Mutating a minibinder against a bacterial toxin

The site on this target, a toxin from a bacterium of the Terrabacteria group, posed a problem of mixed chemistry. Arginines and a lysine lay among histidines, acidic residues and a few nonpolar side chains. Because arginine and lysine carry their charge at the end of a hydrocarbon stem, a binder could pair with the tip or lie along the stem, and any charge it buried had to repay the cost of leaving water.

Target sequence: MPFGDVVVDPRVSKRHPDVSEHSVHVAWSNVVRFMPREGTDPLRYVAVGYDERGRLLEMVAVLDESDRWHVFHAMKATPKVLHELMLL

Starting minibinder, 91 residues: MTAQDREDLAFLRRMLGLAERGEMTRRQQREAARALARTRDPEVRRMALRVFRAVGEVNPGIFGSGISEVSDEDLESYVLDYLAMLEHEDQ

Backbone model:
Amino acid sequence: MPFGDVVVDPRVSKRHPDVSEHSVHVAWSNVVRFMPREGTDPLRYVAVGYDERGRLLEMVAVLDESDRWHVFHAMKATPKVLHELMLL
Amino acid sequence: MTAQDREDLAFLRRMLGLAERGEMTRRQQREAARALARTRDPEVRRMALRVFRAVGEVNPGIFGSGISEVSDEDLESYVLDYLAMLEHEDQ
Repeated sequence: MPFGDVVVDPRVSKRHPDVSEHSVHVAWSNVVRFMPREGTDPLRYVAVGYDERGRLLEMVAVLDESDRWHVFHAMKATPKVLHELMLL
Repeated sequence: MTAQDREDLAFLRRMLGLAERGEMTRRQQREAARALARTRDPEVRRMALRVFRAVGEVNPGIFGSGISEVSDEDLESYVLDYLAMLEHEDQ
């Protein structure tokens, strides 16, 4: 689990109404794999983790100036992100 | 098509070549994503997604590897979530 507080961008649940801010907080606490996307600025991290319903969510975040994880992308995990994280 | 859609489509058409060469600036990416976010016009949407597919294919750091295999609906989701990050940086 990545260390630090989490801030979920409110536009995540607007775009993905089946994925609440609570689901993201739970999935972040249950991260299975967490990796940086090398060469990005700010450095972006991709992660997958299980939410409160047992769904595997993919998430992308940056560490903000207050050392909080700003999660700006979350949805049900796709094969693309699972391949990126070497889980497929 | 609105007057905004017409301006956005012209802009997006100019961006396509830049995207394919890896030459879009972050500001241009933000403006292209804003065009996608505000439009209801299918031609603007289609061109915006074409631009961002090129962006993602050239730079796997933005959307990760394998962007060519992503549906238009998932790509739109990726782009609009990326816009959220870009707009956070402006604060």

All structures and binding effects here were computed, not measured, and however plausible they remain predictions. A script chose the mutations and applied them to the parent sequence, meaning the best design so far. Every mutated position belongs to the binder.

The first variant was E87→K + E89→D, both in the binder's fourth helix. E87 had formed a salt bridge with target R11, and E89 had rested against target P42. It seemed from the prediction that the pair, placed in the parent sequence, was unfavorable to binding, and it was dropped. No reliable bound arrangement emerged. A lysine facing R11 could have turned attraction into repulsion, but its effect could not be separated from the shortening at 89.

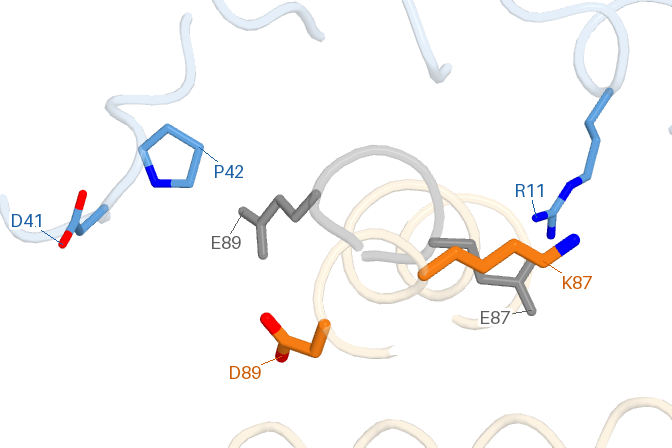
E87→K + E89→D beside target R11, D41 and P42, with old side chains in gray, new ones in orange and target residues in blue. Only one of the repeated predictions is pictured each time, with dashes for its possible hydrogen bonds; some don't hold up in repeat predictions, and the text doesn't count them.

In G66→E + D81→Q, the loop glycine had only grazed target K80, whereas D81 in helix 4 had a salt bridge to target R15, a hydrogen bond to H73 and packing against F72 and H73. Relative to the parent sequence, the pair was predicted to be detrimental to binding and was not kept. Its placement on the target was uncertain. Losing the charge at 81 was a plausible cause, though neither mutation was tried alone.

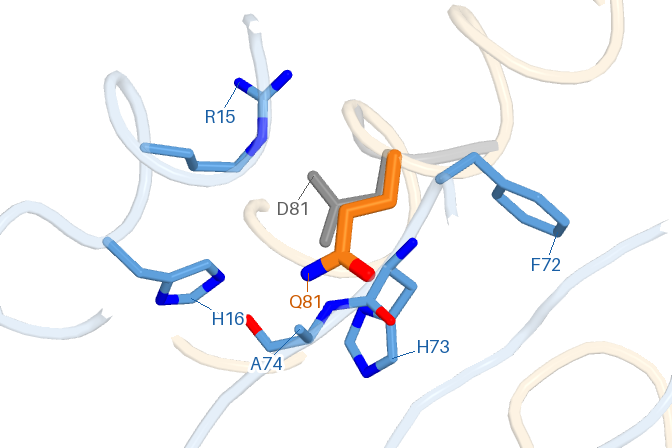
D81→Q laid onto the earlier design's pose, with target R15, H16, F72, H73 and A74.

V70→Q changed a loop valine that had lain against target K80. If this mutation went ahead, the parent sequence was expected to remain the better binder, so valine stayed. The variant could not be positioned with confidence. Valine probably offered the lysine's stem a nonpolar surface that glutamine supplied less well.

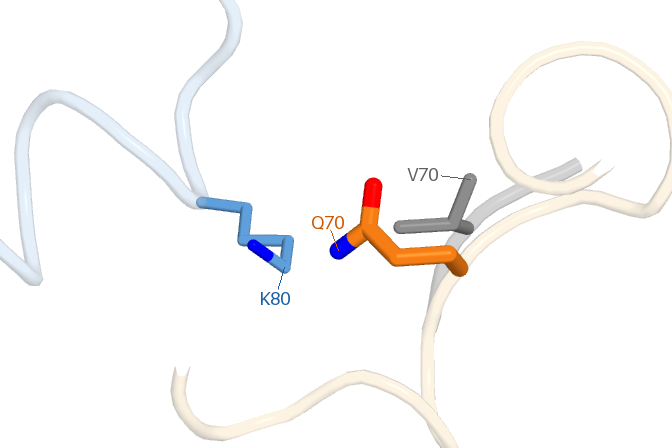
V70→Q next to target K80.

G61→A added a methyl group to a loop residue that had brushed target R37, T40 and R44. In the parent sequence it seemed inconsequential for predicted binding and was not carried forward. A61 made a backbone hydrogen bond to target R44, while binder D81 lost its packing on target F72 and binder M85 its packing on target V62. The gain and losses may have cancelled.

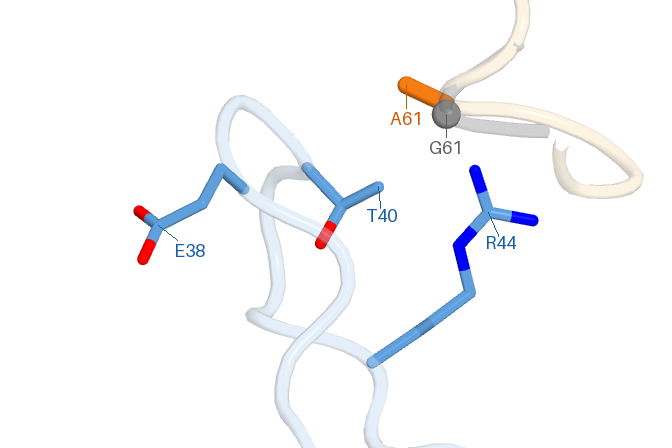
G61→A with target E38, T40 and R44.

L80→E + M85→V altered helix 4, where L80 had lain against target R15 and made a backbone hydrogen bond to it, and M85 had touched target R44, V62 and F72. The pair was computed to be detrimental relative to the parent sequence and was discarded. There was no dependable pose to inspect. Both mutations reduced nonpolar surface, and either could have been responsible.

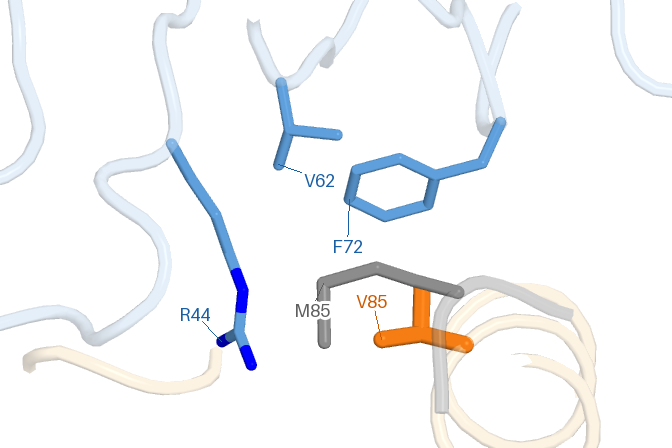
M85→V with target R44, V62 and F72.

H88→Y + E89→L lay toward the end of helix 4, where H88 had leaned on target H70 and E89 on target P42. With these mutations, the parent sequence was predicted to be outperformed by a wide margin, and the variant took its place. Y88 kept the H70 contact and added packing and a hydrogen bond with target D64. L89 sat against P42, and binder Y78 lost a hydrogen bond to target T78. Tyrosine's longer reach and leucine's better match to a nonpolar proline ring could both have helped.

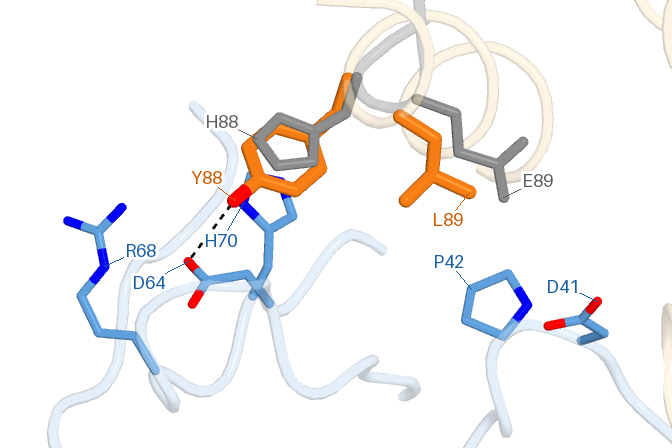
H88→Y + E89→L with target D41, P42, D64, R68 and H70.

A84→V enlarged a helix 4 alanine that had touched target R11 and made a backbone hydrogen bond to it. Placed in the new parent sequence, it seemed unfavorable to modelled binding and was dropped. V84 contacted target D9, R11 and F72 but lacked the hydrogen bond. Perhaps the added packing was too little to pay for that loss.

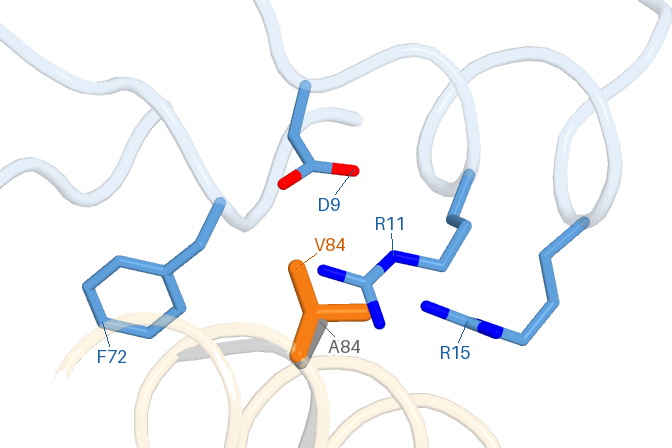
A84→V with target D9, R11, R15 and F72.

F63→K + L89→Q replaced a loop phenylalanine, which had a backbone hydrogen bond to target K80, and the helix 4 leucine on target P42. Relative to the parent sequence, the pair was predicted to be strongly detrimental and was rejected. The bound arrangement was unresolved. A positive charge near K80 and a polar group against the proline were both possible causes.

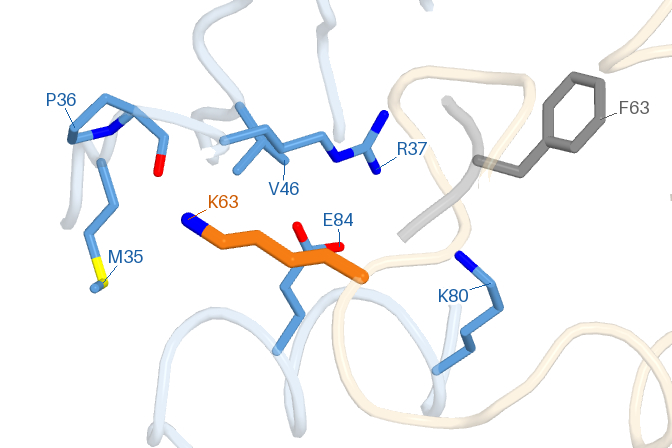
F63→K laid onto the earlier design's pose, with target M35, P36, R37, V46, K80 and E84.

L80→E was then tried alone, replacing the helix 4 leucine that lay along target R15. If it went ahead, the parent sequence was expected to be the better binder, so leucine was retained. E80 still touched R15 but formed no salt bridge with it. The acid may have given up water without gaining an ion pair.

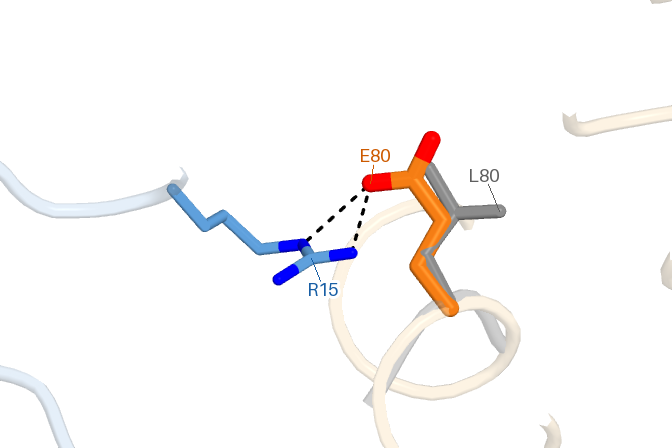
L80→E next to target R15.

A84→Q returned to the helix 4 alanine beside target R11. In the parent sequence it seemed highly unfavorable to predicted binding and was set aside. No trustworthy pose resulted, so it could only be guessed that a long polar side chain fitted this partly nonpolar spot poorly.

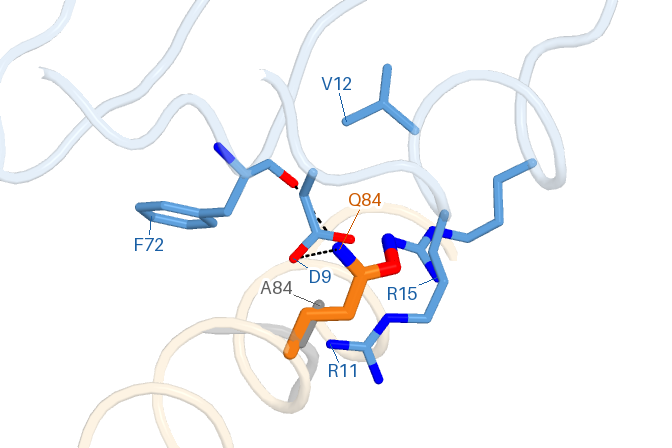
A84→Q with target D9, R11, V12, R15 and F72.

A84→I changed the same alanine, with its packing and backbone hydrogen bond to target R11. Relative to the parent sequence it was computed to be beneficial, and it was adopted. I84 touched target D9, R11 and F72, as valine had, and also reached V12. Binder S77 moved its hydrogen bond from target H16 to R15, binder D81 gained one to H16, and binder E87 lost its salt bridge to R11. Isoleucine's extra carbon may have filled a space that valine left open.

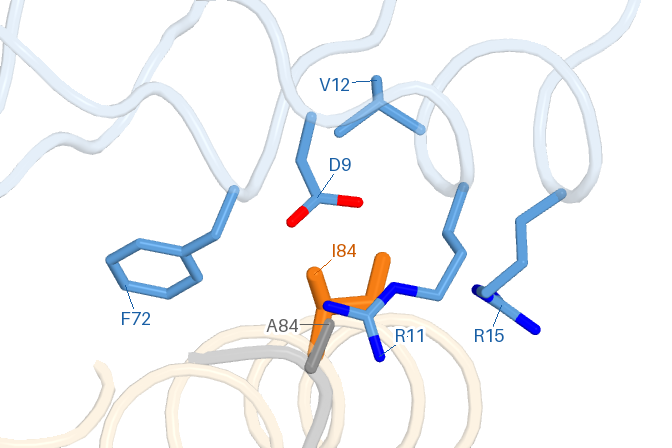
A84→I with target D9, R11, V12, R15 and F72.

I67→S + L89→V shortened a loop isoleucine that had skimmed target K80 and the helix 4 leucine on target P42. With both in place, the parent sequence was predicted to be much the better binder, and it stayed. S67 still skimmed K80, but V89 hardly reached P42. Binder I84 lost target V12, although binder M85 gained P42 and binder E87 regained its bridge to R11. Valine was possibly too short, though the serine could have contributed.

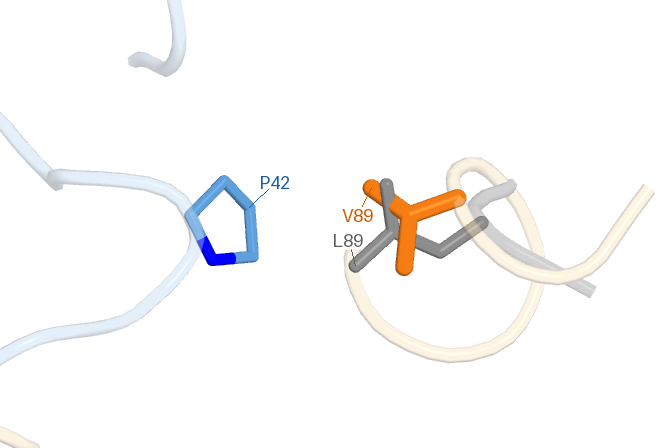
L89→V next to target P42.

V70→I + L89→E changed the loop valine on target K80 and restored the original glutamate opposite target P42. In the parent sequence the pair seemed very unfavorable to computed binding and was dropped. I70 still lay against K80, whereas E89 held no steady contact. Among other shifts, binder I84 lost target V12, binder M85 lost target R44, and binder R26 came near the like charge of R44. Uncovering the proline was the more evident suspect, but it was not isolated.

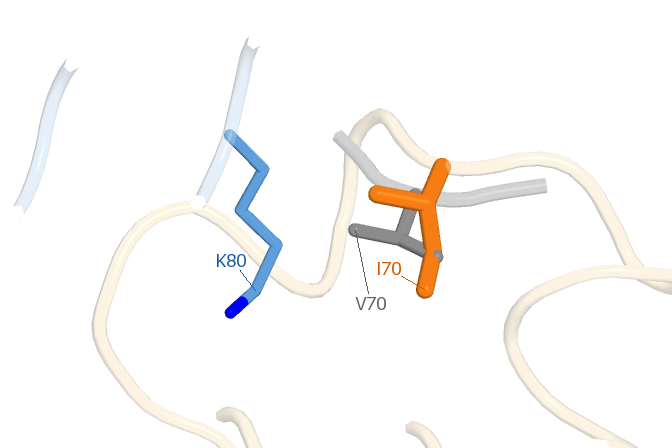
V70→I next to target K80.

Y88→P removed the helix 4 tyrosine that had rested on target D64 and H70 and hydrogen bonded to D64. It was predicted to be severely detrimental relative to the parent sequence, and tyrosine was kept. P88 made only glancing contact with target R11, while binder L89 came off target P42 and binder I84 off target V12. Proline lacks the amide hydrogen that a helix uses, so it probably disturbed its neighbors as well as removing the aromatic ring.

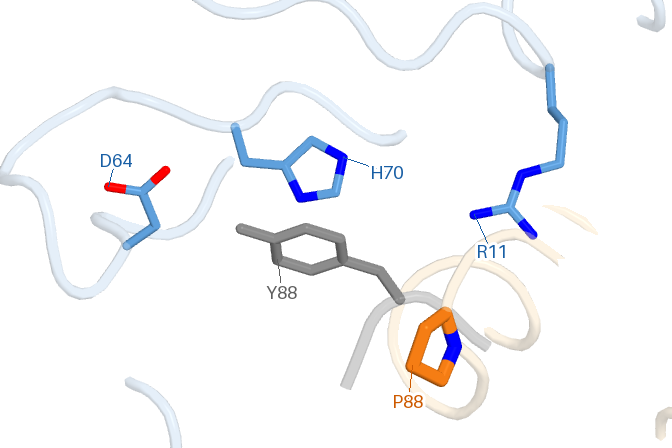
Y88→P with target R11, D64 and H70.

S77→E + M85→E put two acids into helix 4. S77 had hydrogen bonded to target R15, and M85 had touched target R44 and F72. If these went ahead, the parent sequence was expected to be outperformed, so both were carried forward. E77 formed a salt bridge with R15, and E85 formed one with R44 while keeping methionine's packing partners. The binder's loop also gained backbone hydrogen bonds, from I62 and F63 to target R37 and from S65 to target K80. Each acid apparently sat where it could reach an arginine's tip, though their shares of the gain were unknown.

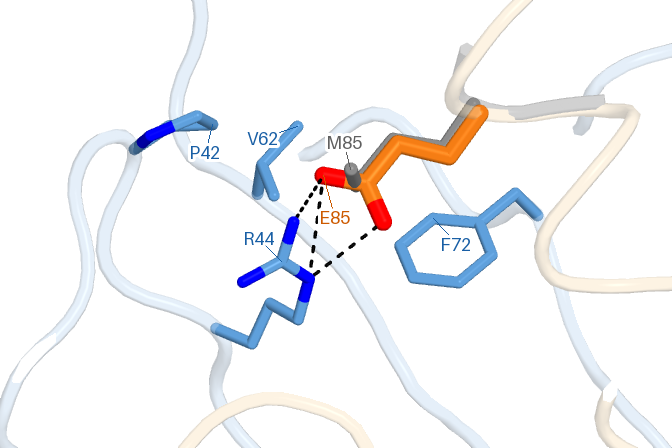
M85→E with target P42, R44, V62 and F72.

L80→E was tried again in this background, where the leucine still lay along target R15. Placed in the parent sequence, it seemed markedly unfavorable to predicted binding and was rejected. This time no credible pose emerged. With binder E77 and D81 already paired to R15, a third acid may have added repulsion while removing a nonpolar contact.

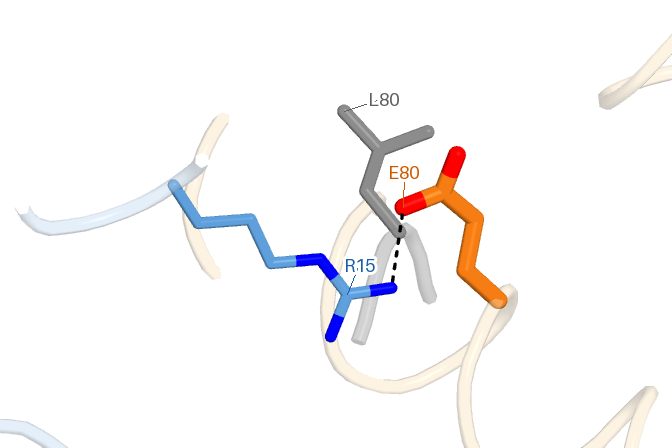
L80→E beside target R15.

In S65→A + L80→S, the loop serine had made a backbone hydrogen bond to target K80, and the helix 4 leucine had covered target R15. The pair was modelled as strongly detrimental relative to the parent sequence and was discarded. A65 only grazed target K80 and E84, while S80 still touched R15. Binder I62 and F63 lost their hydrogen bonds to target R37, and binder I67 its packing on K80, despite new hydrogen bonds elsewhere. A loosened loop or thinner cover for the arginine's stem could have explained the result.

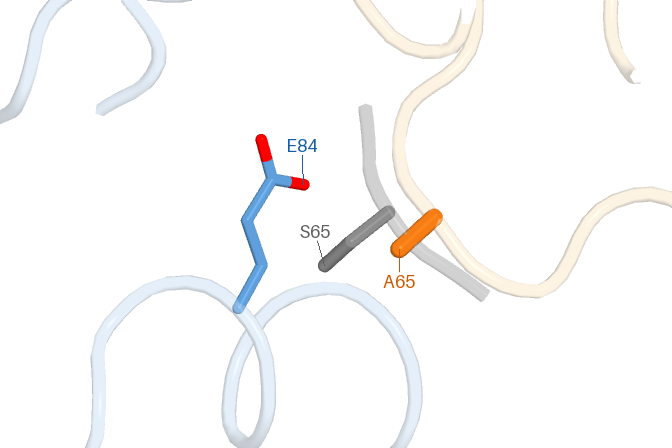
S65→A next to target E84.

N59→L + Y78→D changed a loop asparagine at the fringe of target G39 and T40, and a helix 4 tyrosine that had lain against target H73 and K80 and hydrogen bonded to target T78. If the pair went ahead, the parent sequence was predicted to be by far the better binder, and it was retained. The variant had no well-defined placement. Aspartate was probably too small to span the tyrosine's contacts, although a role for the leucine was not excluded.

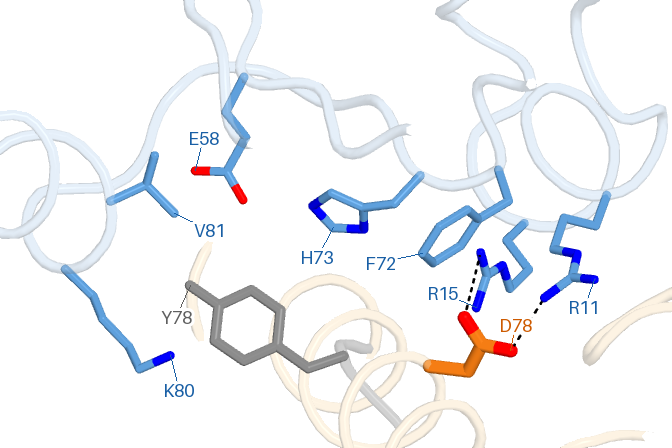
Y78→D with target R11, R15, E58, F72, H73, K80 and V81.

I84→D + E85→M altered adjacent residues of helix 4. I84 had touched target D9, R11, V12 and F72, and E85 had touched target F72 and formed a salt bridge with R44. In the parent sequence the pair seemed highly unfavorable to computed binding and was dropped. D84 formed salt bridges with target R11 and R15, but it lay near the like charge of D9 and no longer reached V12 or F72. M85 rested on R44, V62 and F72 without an ion pair, and binder E77 lost its bridge to R15. The new salt bridges apparently did not repay the lost packing and pairing.

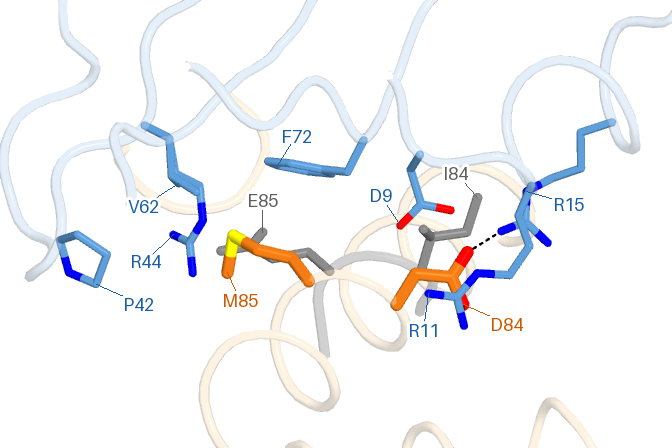
I84→D + E85→M with target D9, R11, R15, P42, R44, V62 and F72.

The best design overall carried S77→E + A84→I + M85→E + H88→Y + E89→L. It was predicted to bind far better than the starting minibinder, with a confidently modelled interface.

Final sequence: MTAQDREDLAFLRRMLGLAERGEMTRRQQREAARALARTRDPEVRRMALRVFRAVGEVNPGIFGSGISEVSDEDLEEYVLDYLIELEYLDQ

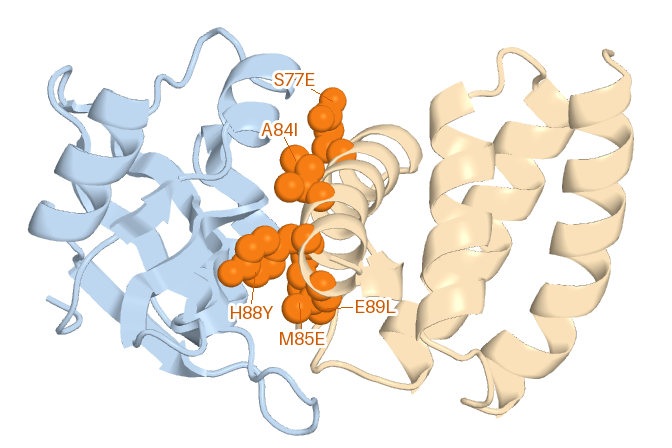
The whole final complex, with the target in pale blue, the binder in pale orange and the side chains that differ from the start as orange spheres.

The predictions favored an interface carried mainly by the binder's fourth helix, with acids where they could reach the tips of the target's arginines. In the final model, binder E77 and D81 paired with target R15, E85 with R44, and E87 with R11. Between these acids they favored nonpolar side chains of sufficient length: leucine at 80 along target R15, isoleucine at 84 reaching V12 and F72, and leucine at 89 on P42. Tyrosines suited position 78, against target H73 and K80, and position 88, against target H70. The preceding binder loop added backbone hydrogen bonds from 62, 63 and 65 to target R37 and K80, with I67 and V70 lying against that lysine.

The predictions disfavored polar replacements at binder positions 70, 80, 84 and 89, valine at 84 or 89, and proline at 88. Variants that removed the acid at 81, reversed the charge at 87, put lysine at 63 or replaced the tyrosine at 78 also fared worse. Many of these preferences came from paired mutations and were less certain than those tested singly at 70, 80, 84 and 88. A nearby arginine was not enough to justify an acid, which was favored only where it formed a salt bridge without sacrificing nonpolar packing.